The binder, an antibody Fv, covers a mostly helical surface of a VHS domain-containing protein from Euteleosteomorpha, where aromatic and aliphatic side chains lie beside an acidic patch.

Target sequence: SNTGKSHFLTALEYATSSSLQSEDWALNMDICDIINETEEGPRDSYKAIKKRIVGNKNFREVMLALTVSVTFTSLIHHTFSFSS

Starting design: VH: DVQLQESGPSLVKPSQTLSLTCSVTGDPDTLSLYSWIRKFPGNRLEYMGYVMFTGNTKYNPSLKSRISITRDTSKNQYYLDLNSVTTEDTATYYCANTARYYWGQGTLVTVSA VL: DIVLTQSPATLSVTPGNSVSLSCRASQSIEVVLHWYQQKSHESPRLLIKFVSFPQSGIPSRFSGSGSGTDFTLSINSVETEDFGMYFCQQVPSSNRTFGGGTKLEIK

The predicted pose of the binder on its target:
């Protein structure tokens, strides 16, 4: 694993990596649960997802990241609502 | 609180279909996934598969030819059908919510002539 | 398919002592590994997601570490309520394989 990076962020990078053949909704739900349990989770996951999307020519990674984003929006919108 | 309860027969004969129901109360999340897991004598656990809120499923490849997981969202119920059972399918069967990992109490099903 | 090998199969411990339970994957699974506890007459209980994230309500004496192929569940100062089976599970595949389990029992 990467030095200084939390295991949940490594799992999120795995879930949005082109090495993953297709979206894994169960994995995404597991990650989303962790995001909801930490104060930094929403911010850190947003940054990681944005990084996978913005300027990325790898279509599979972008689509995987969008799938994770839909999962987060649907399950953790209460958390983001309170923070804005 | 979310509560899950498995129900169905405790005894099934070989070659028949094992059919179980998971009844769910208190789960407000429309994006949930529900899984079936079984525990064999000797404490080995096997993940069987899940059904998504969309109705789509994903199954353990070792069971793919015999398993069906379905749902009735109006009743908040999730179903397991396992065809052509043998004594090796004797196990305690659990349903579980994927996102928050609420588990039912499990139901023992014995396959015996 | 990925095989998870847990060791030891049985671990006897006097309450108050600390233990480590091993889970080894036949291939790298990075950090996508969960830990479960199952006490007698109970359903499995998720302890830790993704190697190191304890679930709500899990005592702080439980912790996880590792990456790649070699993973450890540590229990600092075992209590009598901790005896039972412990399972690891790899998460990214459709068969979401469990290890064979470690039985933690009183010495």
């Amino acid at each position: 694993s990467n030095t200084g990076k939390s295991h949940f962020l490594t799992a999120l990078e795995y879930a949005t990596s082109s090495s993953l053949q297709s979206e894994d909704w169960a994995l995404n739900m597991d990650i989303c649960d962790i995001i909801n349990e930490t104060e930094e989770g929403p911010r850190d996951s947003y940054k990681a997802i944005k990084k996978r999307i913005v300027g990325n020519k790898n279509f599979r990674e972008v689509m995987l990241a969008l799938t994770v984003s839909v999962t987060f929006t649907s399950l953790i919108h209460h958390t983001f609502s309170f923070s804005s | 609180d979310v509560q899950l309860q498995e129900s169905g027969p405790s005894l099934v004969k070989p070659s028949q279909t094992l059919s179980l129901t998971c009844s769910v109360t208190g789960d407000p999340d429309t994006l949930s996934l529900y899984s079936w897991i079984r525990k064999f004598p000797g404490n080995r656990l096997e993940y069987m598969g899940y059904v998504m809120f969309t109705g789509n499923t994903k199954y353990n490849p070792s069971l793919k030819s015999r398993i069906s997981i379905t749902r009735d969202t109006s009743k908040n119920q999730y179903y397991l059908d396992l065809n052509s059972v043998t004594t090796e399918d004797t196990a305690t069967y659990y349903c579980a919510n994927t996102a928050r990992y609420y588990w039912g109490q499990g139901t023992l099903v014995t396959v015996s002539a | 398919d990925i095989v998870l090998t847990q060791s030891p199969a049985t671990l006897s411990v006097t309450p108050g002592n600390s233990v480590s339970l091993s889970c080894r994957a036949s291939q790298s699974i990075e950090v996508v590994l969960h830990w479960y506890q199952q006490k007698s007459h109970e359903s499995p209980r998720l302890l830790i997601k993704f190697v190191s994230f304890p679930q709500s309500g899990i005592p702080s004496r439980f912790s996880g570490s590792g990456s790649g192929t070699d993973f450890t569940l540590s229990i600092n100062s075992v209590e009598t309520e901790d005896f039972g089976m412990y399972f690891c599970q790899q998460v990214p595949s459709s068969n979401r394989t469990f290890g064979g389990g470690t039985k933690l029992e009183i010495k």

Residues are numbered sequentially along each chain, without an antibody numbering scheme. All structures here are predicted, and every outcome is computed from them rather than measured.

At the start, heavy-chain loops cover target W25, A26 and M29, while light-chain loops cover target H7 through Y14, along with L27, I31 and I34. Both chains reach target D30. Each step is compared with the parent sequence, the best design so far.

Problem: What do heavy-chain A99->E and light-chain F50->Y do?

Solution: Predicted binding is sharply reduced. In the parent sequence, heavy-chain A99 in CDR-H3 touches target M29, and light-chain F50 in CDR-L2 lies against target A11, L27, D30, I31 and I34. The variant cannot be placed reliably. A hydroxyl may fit poorly on that largely nonpolar surface, or the glutamate may be repelled by nearby aspartates.

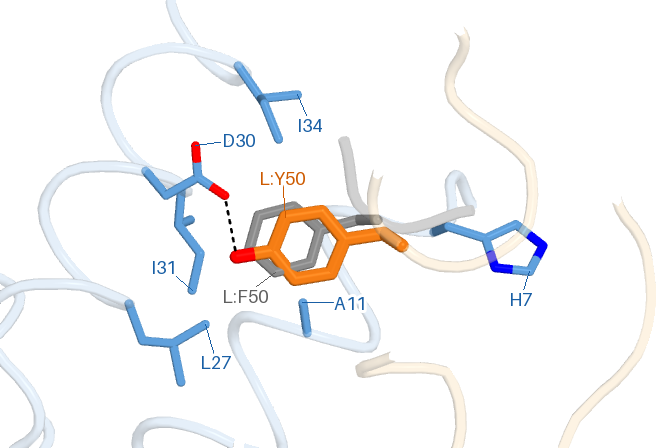
Light-chain F50->Y is shown with target A11, L27, D30 and I34, with the old side chain gray, the new one orange and the target blue. Each close-up shows one of several predicted models, with close polar atoms joined by dashes; the text follows the consensus of the predictions, so the two can differ.

Problem: How do heavy-chain L33->M and T98->I fare with light-chain P92->R?

Solution: The variant scores below the parent sequence. Heavy-chain L33 in CDR-H1 had rested on target W25, A26 and M29, heavy-chain T98 had grazed A26 and D30, and light-chain P92 had met Y14. Larger side chains may crowd these sites, but no dependable pose emerges to show it.

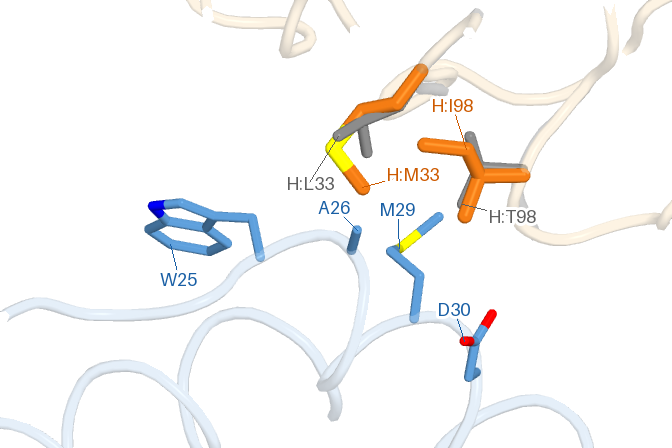
Heavy-chain L33->M and T98->I appear with target W25, A26, M29 and D30.

Problem: What follows from heavy-chain L31->Q with light-chain V51->I and V91->I?

Solution: Predicted binding is essentially unchanged, so the parent sequence stays. Heavy-chain 31 in CDR-H1 trades contact with target S74 and L75 for a hydrogen bond to H78. Light-chain I51 touches target H7 as valine did, and light-chain I91 settles against L27. These new contacts bring no net gain.

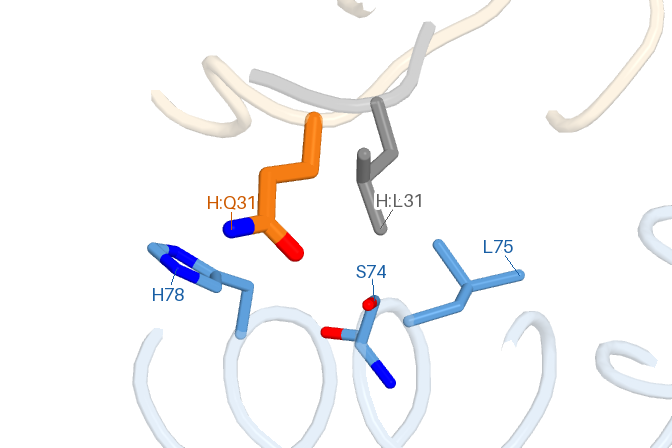
Heavy-chain L31->Q is drawn with target S74, L75 and H78.

Problem: What is the effect of heavy-chain L33->V and M52->L?

Solution: The pair is predicted to be harmful. Both original residues touch target W25, and L33 also covers A26 and M29. The variant's placement is uncertain, but shorter, branched side chains may fit the tryptophan less closely.

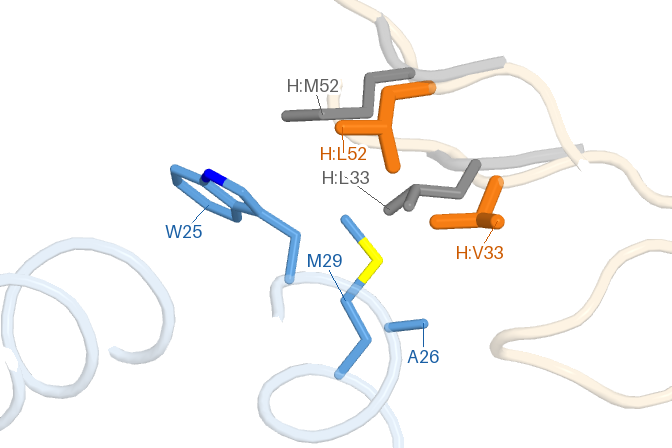
Heavy-chain L33->V and M52->L are shown beside target W25, A26 and M29.

Problem: What happens with heavy-chain L31->I and light-chain H34->N?

Solution: These edits are predicted to be tolerated, without displacing the parent sequence. Heavy-chain I31 keeps target S74 but loses L75, and light-chain 34 gives up its hydrogen bond to D30. Elsewhere, the light-chain S93 backbone bonds to target D24, while light-chain P92 leaves Y14. The histidine's bond seems dispensable, perhaps because D30 has other partners.

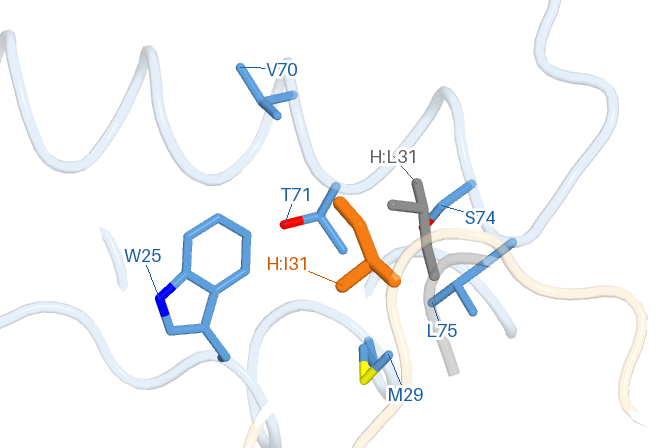
Heavy-chain L31->I appears near target M29, V70, S74 and L75.

Problem: How does heavy-chain S32->V combine with light-chain F50->K and S56->R?

Solution: The predicted effect is strongly negative. Heavy-chain S32 had only brushed target M29, and light-chain S56 had no stable contact. Light-chain F50 had much more to lose, so putting a charge on its nonpolar patch is the likeliest cause, though the variant has no reliable pose to confirm this.

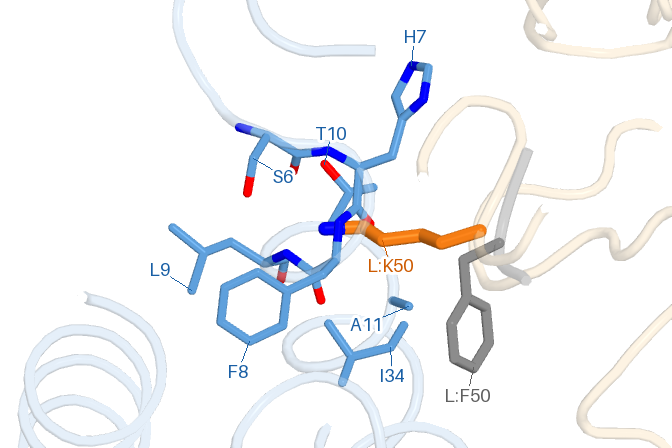
Light-chain F50->K, overlaid on the parent pose, is shown with target H7, F8, A11 and I34.

Problem: What do heavy-chain A99->S and light-chain Q55->M change?

Solution: They are predicted to be harmless but no better, and are not kept. Serine, nearly as small as alanine, still touches target M29. Light-chain 55 loses only faint contact with target D33 and E37.

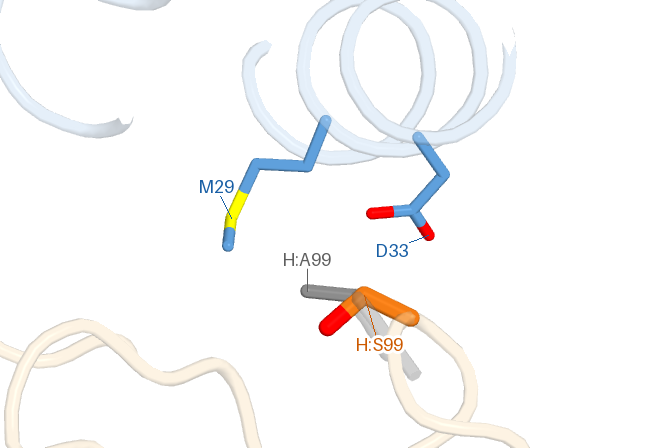
Heavy-chain A99->S is drawn with target M29 and D33.

Problem: What comes of light-chain E30->I and V32->L?

Solution: Predicted binding is greatly improved, and this becomes the parent sequence. In CDR-L1, E30 had only skimmed target T10 and Y14, whereas I30 lies against Y14. Light-chain L32 keeps valine's contact with Y14 and extends to target A11. Heavy-chain R100 also gains a salt bridge to target D33. Better nonpolar cover for the tyrosine ring plausibly helps, although the edits' shares cannot be separated.

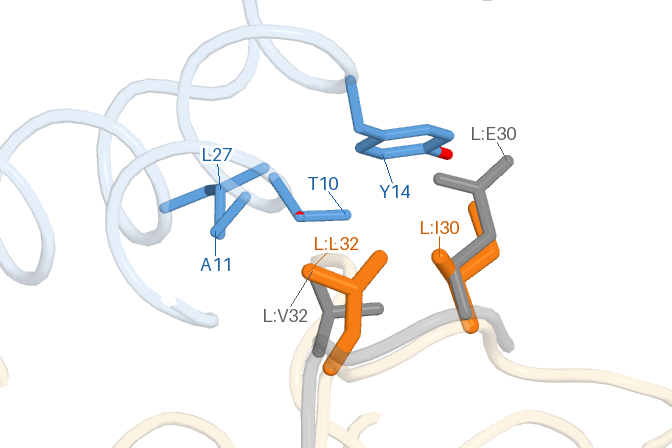
Light-chain V32->L and E30->I are shown with target T10, A11, Y14 and L27.

Problem: How do heavy-chain N56->I and light-chain P92->H fare?

Solution: The variant scores above the parent sequence and replaces it. Heavy-chain 56 in CDR-H2, previously without a lasting contact, now reaches target W25. In CDR-L3, proline had only grazed target Y14 and D24, while H92 lies against Y14 and hydrogen-bonds to it through both backbone and side chain. Heavy-chain Y50 also gains contact with target W25, and light-chain R96 with A26. Enclosing both aromatic residues more fully probably explains the gain.

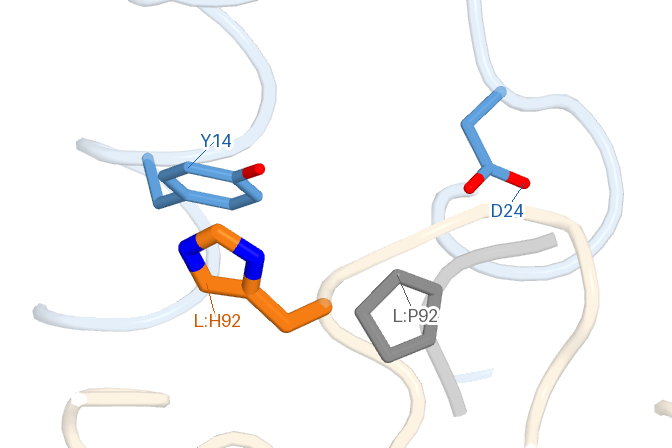
Light-chain P92->H appears with target Y14 and D24.

Problem: What results from heavy-chain D29->H with light-chain L32->W and R96->A?

Solution: The set is predicted to be very damaging, and no trustworthy pose remains. Heavy-chain D29 had scarcely reached target L75. Tryptophan may be too bulky for leucine's place by target A11 and Y14, and alanine cannot replace the salt bridge from light-chain R96 to target D30. Either could account for the loss.

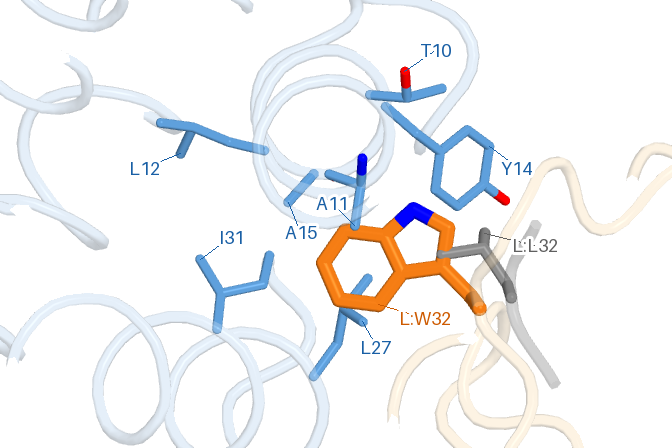
Light-chain L32->W, overlaid on the parent pose, is drawn with target A11, Y14, L27 and I31.

Problem: What do heavy-chain L31->R and T54->L do alongside light-chain F53->Y?

Solution: The combination is predicted to be advantageous and is carried forward. Heavy-chain 31 shifts from target S74 to T73, and heavy-chain L54 joins the cover over W25, which threonine did not steadily touch. Light-chain Y53 in CDR-L2 keeps phenylalanine's contacts with target H7, F8 and I34 and adds hydrogen bonds to the backbone of H7 and F8, presumably through its hydroxyl. Heavy-chain F53 also meets target V70. Any of these may contribute.

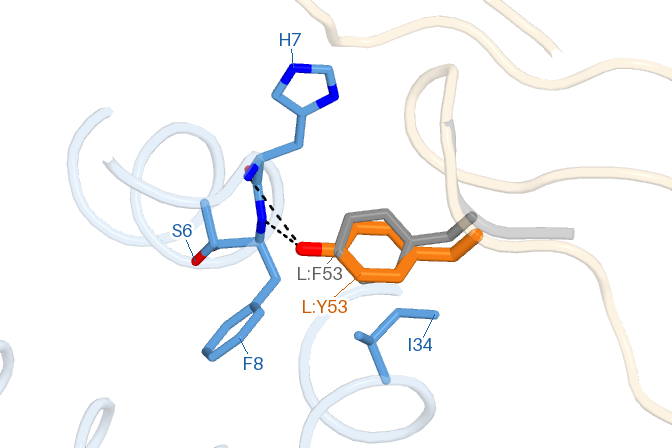
Light-chain F53->Y is shown with target S6, H7, F8 and I34.

Problem: What happens with heavy-chain R31->D and light-chain Y53->F and H92->P?

Solution: The variant scores far below the parent sequence. Restoring the original light-chain residues removes the hydrogen bonds to target H7, F8 and Y14, although contact with F8, I34 and Y14 persists. Heavy-chain D31 leaves target T73 and only skims M29 and S74. Heavy-chain F53 slides from target V70 to S74, and heavy-chain K58 loses its bond to S22. The lost hydrogen bonds probably matter, but the aspartate may share the blame.

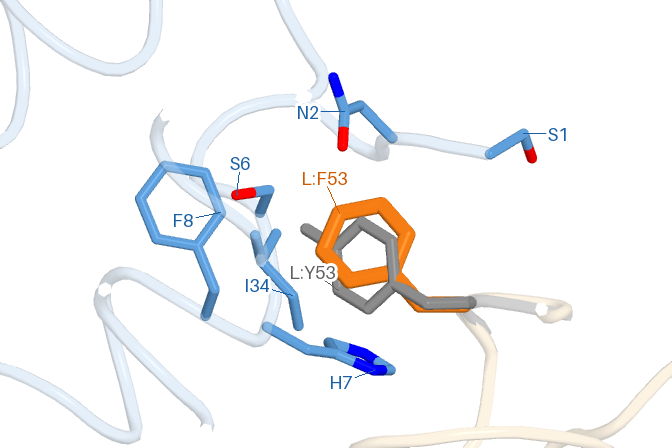
Light-chain Y53->F appears with target S6, H7, F8 and I34.

Problem: How do heavy-chain S32->G and F53->E fare with light-chain I30->L?

Solution: Predicted binding is about unchanged, and the parent sequence is retained. Heavy-chain 32 still just brushes target M29. Heavy-chain 53 loses target V70, and heavy-chain L54 loses W25. Meanwhile, light-chain L30 keeps target Y14 and adds T10, and heavy-chain T98 gains A26. Either the lost contacts are minor or the gains offset them.

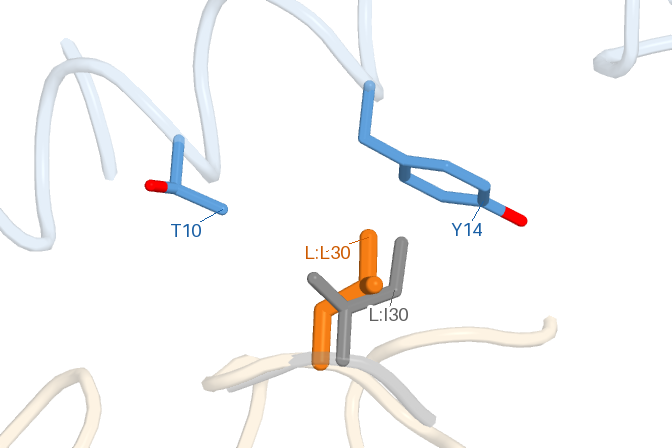
Light-chain I30->L is drawn with target T10 and Y14.

Problem: What is the effect of heavy-chain L33->N and light-chain F50->H?

Solution: Predicted binding is severely reduced, and the model finds no convincing placement. Leucine had covered target W25, A26 and M29, and phenylalanine the patch around A11, L27, I31 and I34. More polar replacements probably suit these surfaces poorly. Every variant at either position has lost ground, though always with other edits present.

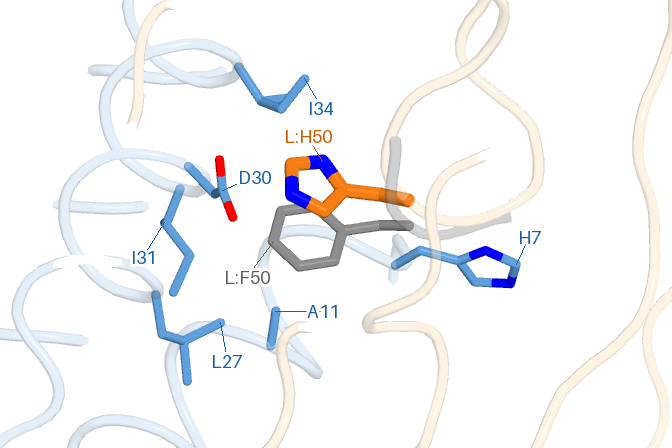
Light-chain F50->H, overlaid on the parent pose, is shown with target A11, L27, D30, I31 and I34.

Problem: What follows from heavy-chain I56->K with light-chain I30->R and Y53->R?

Solution: These edits are predicted to be highly harmful. The original side chains had rested, respectively, on target W25, on Y14, and on H7, F8 and I34, with the tyrosine also bonding to backbone. No reliable pose is found. Flexible, charged side chains probably cannot reproduce that close fit.

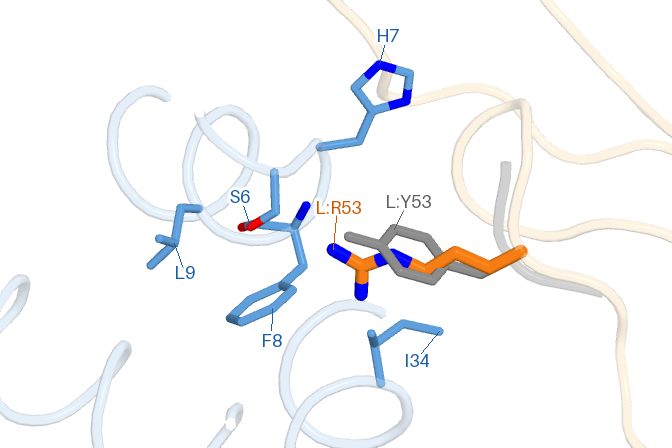
Light-chain Y53->R, overlaid on the parent pose, appears with target H7, F8 and I34.

Problem: What do heavy-chain R31->K and light-chain V31->F and S94->A do?

Solution: The predicted effect is negative. Lysine only grazes target T73 and its neighbors, where arginine made firm contact. Light-chain F31 touches target H7 and T10 as valine did, and light-chain 94 remains marginal at D24. Light-chain Y53 loses its bond to the target H7 backbone, and heavy-chain F53 moves from V70 to M29. The larger ring may disturb the fit near H7, but the contacts single out no cause.

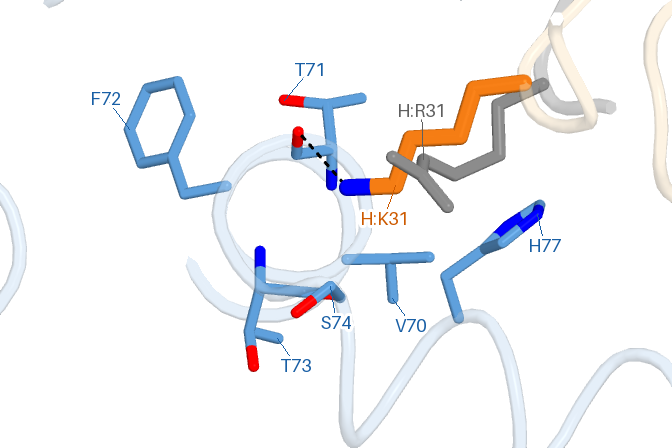
Heavy-chain R31->K is drawn with target V70, T73 and S74.

The best design comes from the step combining heavy-chain L31->R and T54->L with light-chain F53->Y. It also carries heavy-chain N56->I and light-chain E30->I, V32->L and P92->H. It scores far above the start, and its interface is predicted with confidence.

Final design: VH: DVQLQESGPSLVKPSQTLSLTCSVTGDPDTRSLYSWIRKFPGNRLEYMGYVMFLGITKYNPSLKSRISITRDTSKNQYYLDLNSVTTEDTATYYCANTARYYWGQGTLVTVSA VL: DIVLTQSPATLSVTPGNSVSLSCRASQSIIVLLHWYQQKSHESPRLLIKFVSYPQSGIPSRFSGSGSGTDFTLSINSVETEDFGMYFCQQVHSSNRTFGGGTKLEIK

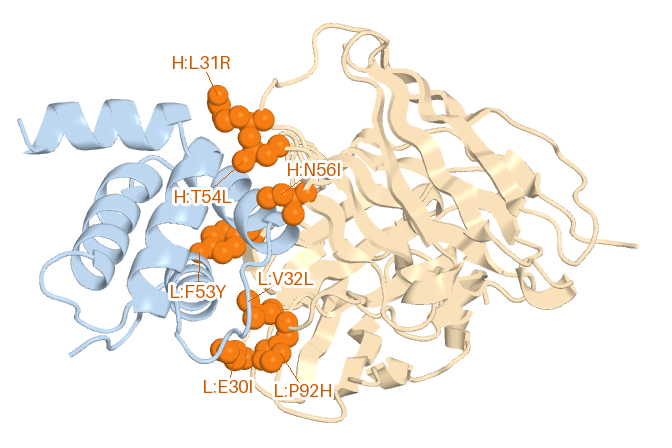
The whole final complex shows the target in pale blue, the binder in pale orange and side chains that differ from the start as orange spheres.

The predictions favor close, largely nonpolar cover for target Y14 and W25. For Y14, that means isoleucine or leucine at light-chain 30, leucine at 32 and a hydrogen-bonding histidine at 92. For W25, it means heavy-chain L33 and M52, joined by Y50, L54 and I56. They also favor light-chain F50 on the patch around target L27 and I31, light-chain Y53 against the H7 and F8 backbone, and a small residue at heavy-chain 99 beside M29. Target D30 is served by heavy-chain Y101 and the positive charges of light-chain K49 and R96, with K49 also reaching D33.

Heavy-chain 31 accepts several side chains, with arginine in the best design, and light-chain H34 and heavy-chain F53 appear replaceable. Since edits came in groups, the cautions are inferences: avoid polar substitutes for heavy-chain L33 or light-chain F50, flexible charges in place of the residues covering the target's aromatic rings, much larger side chains at light-chain 31 or 32, and the loss of hydrogen bonds from light-chain 53 and 92.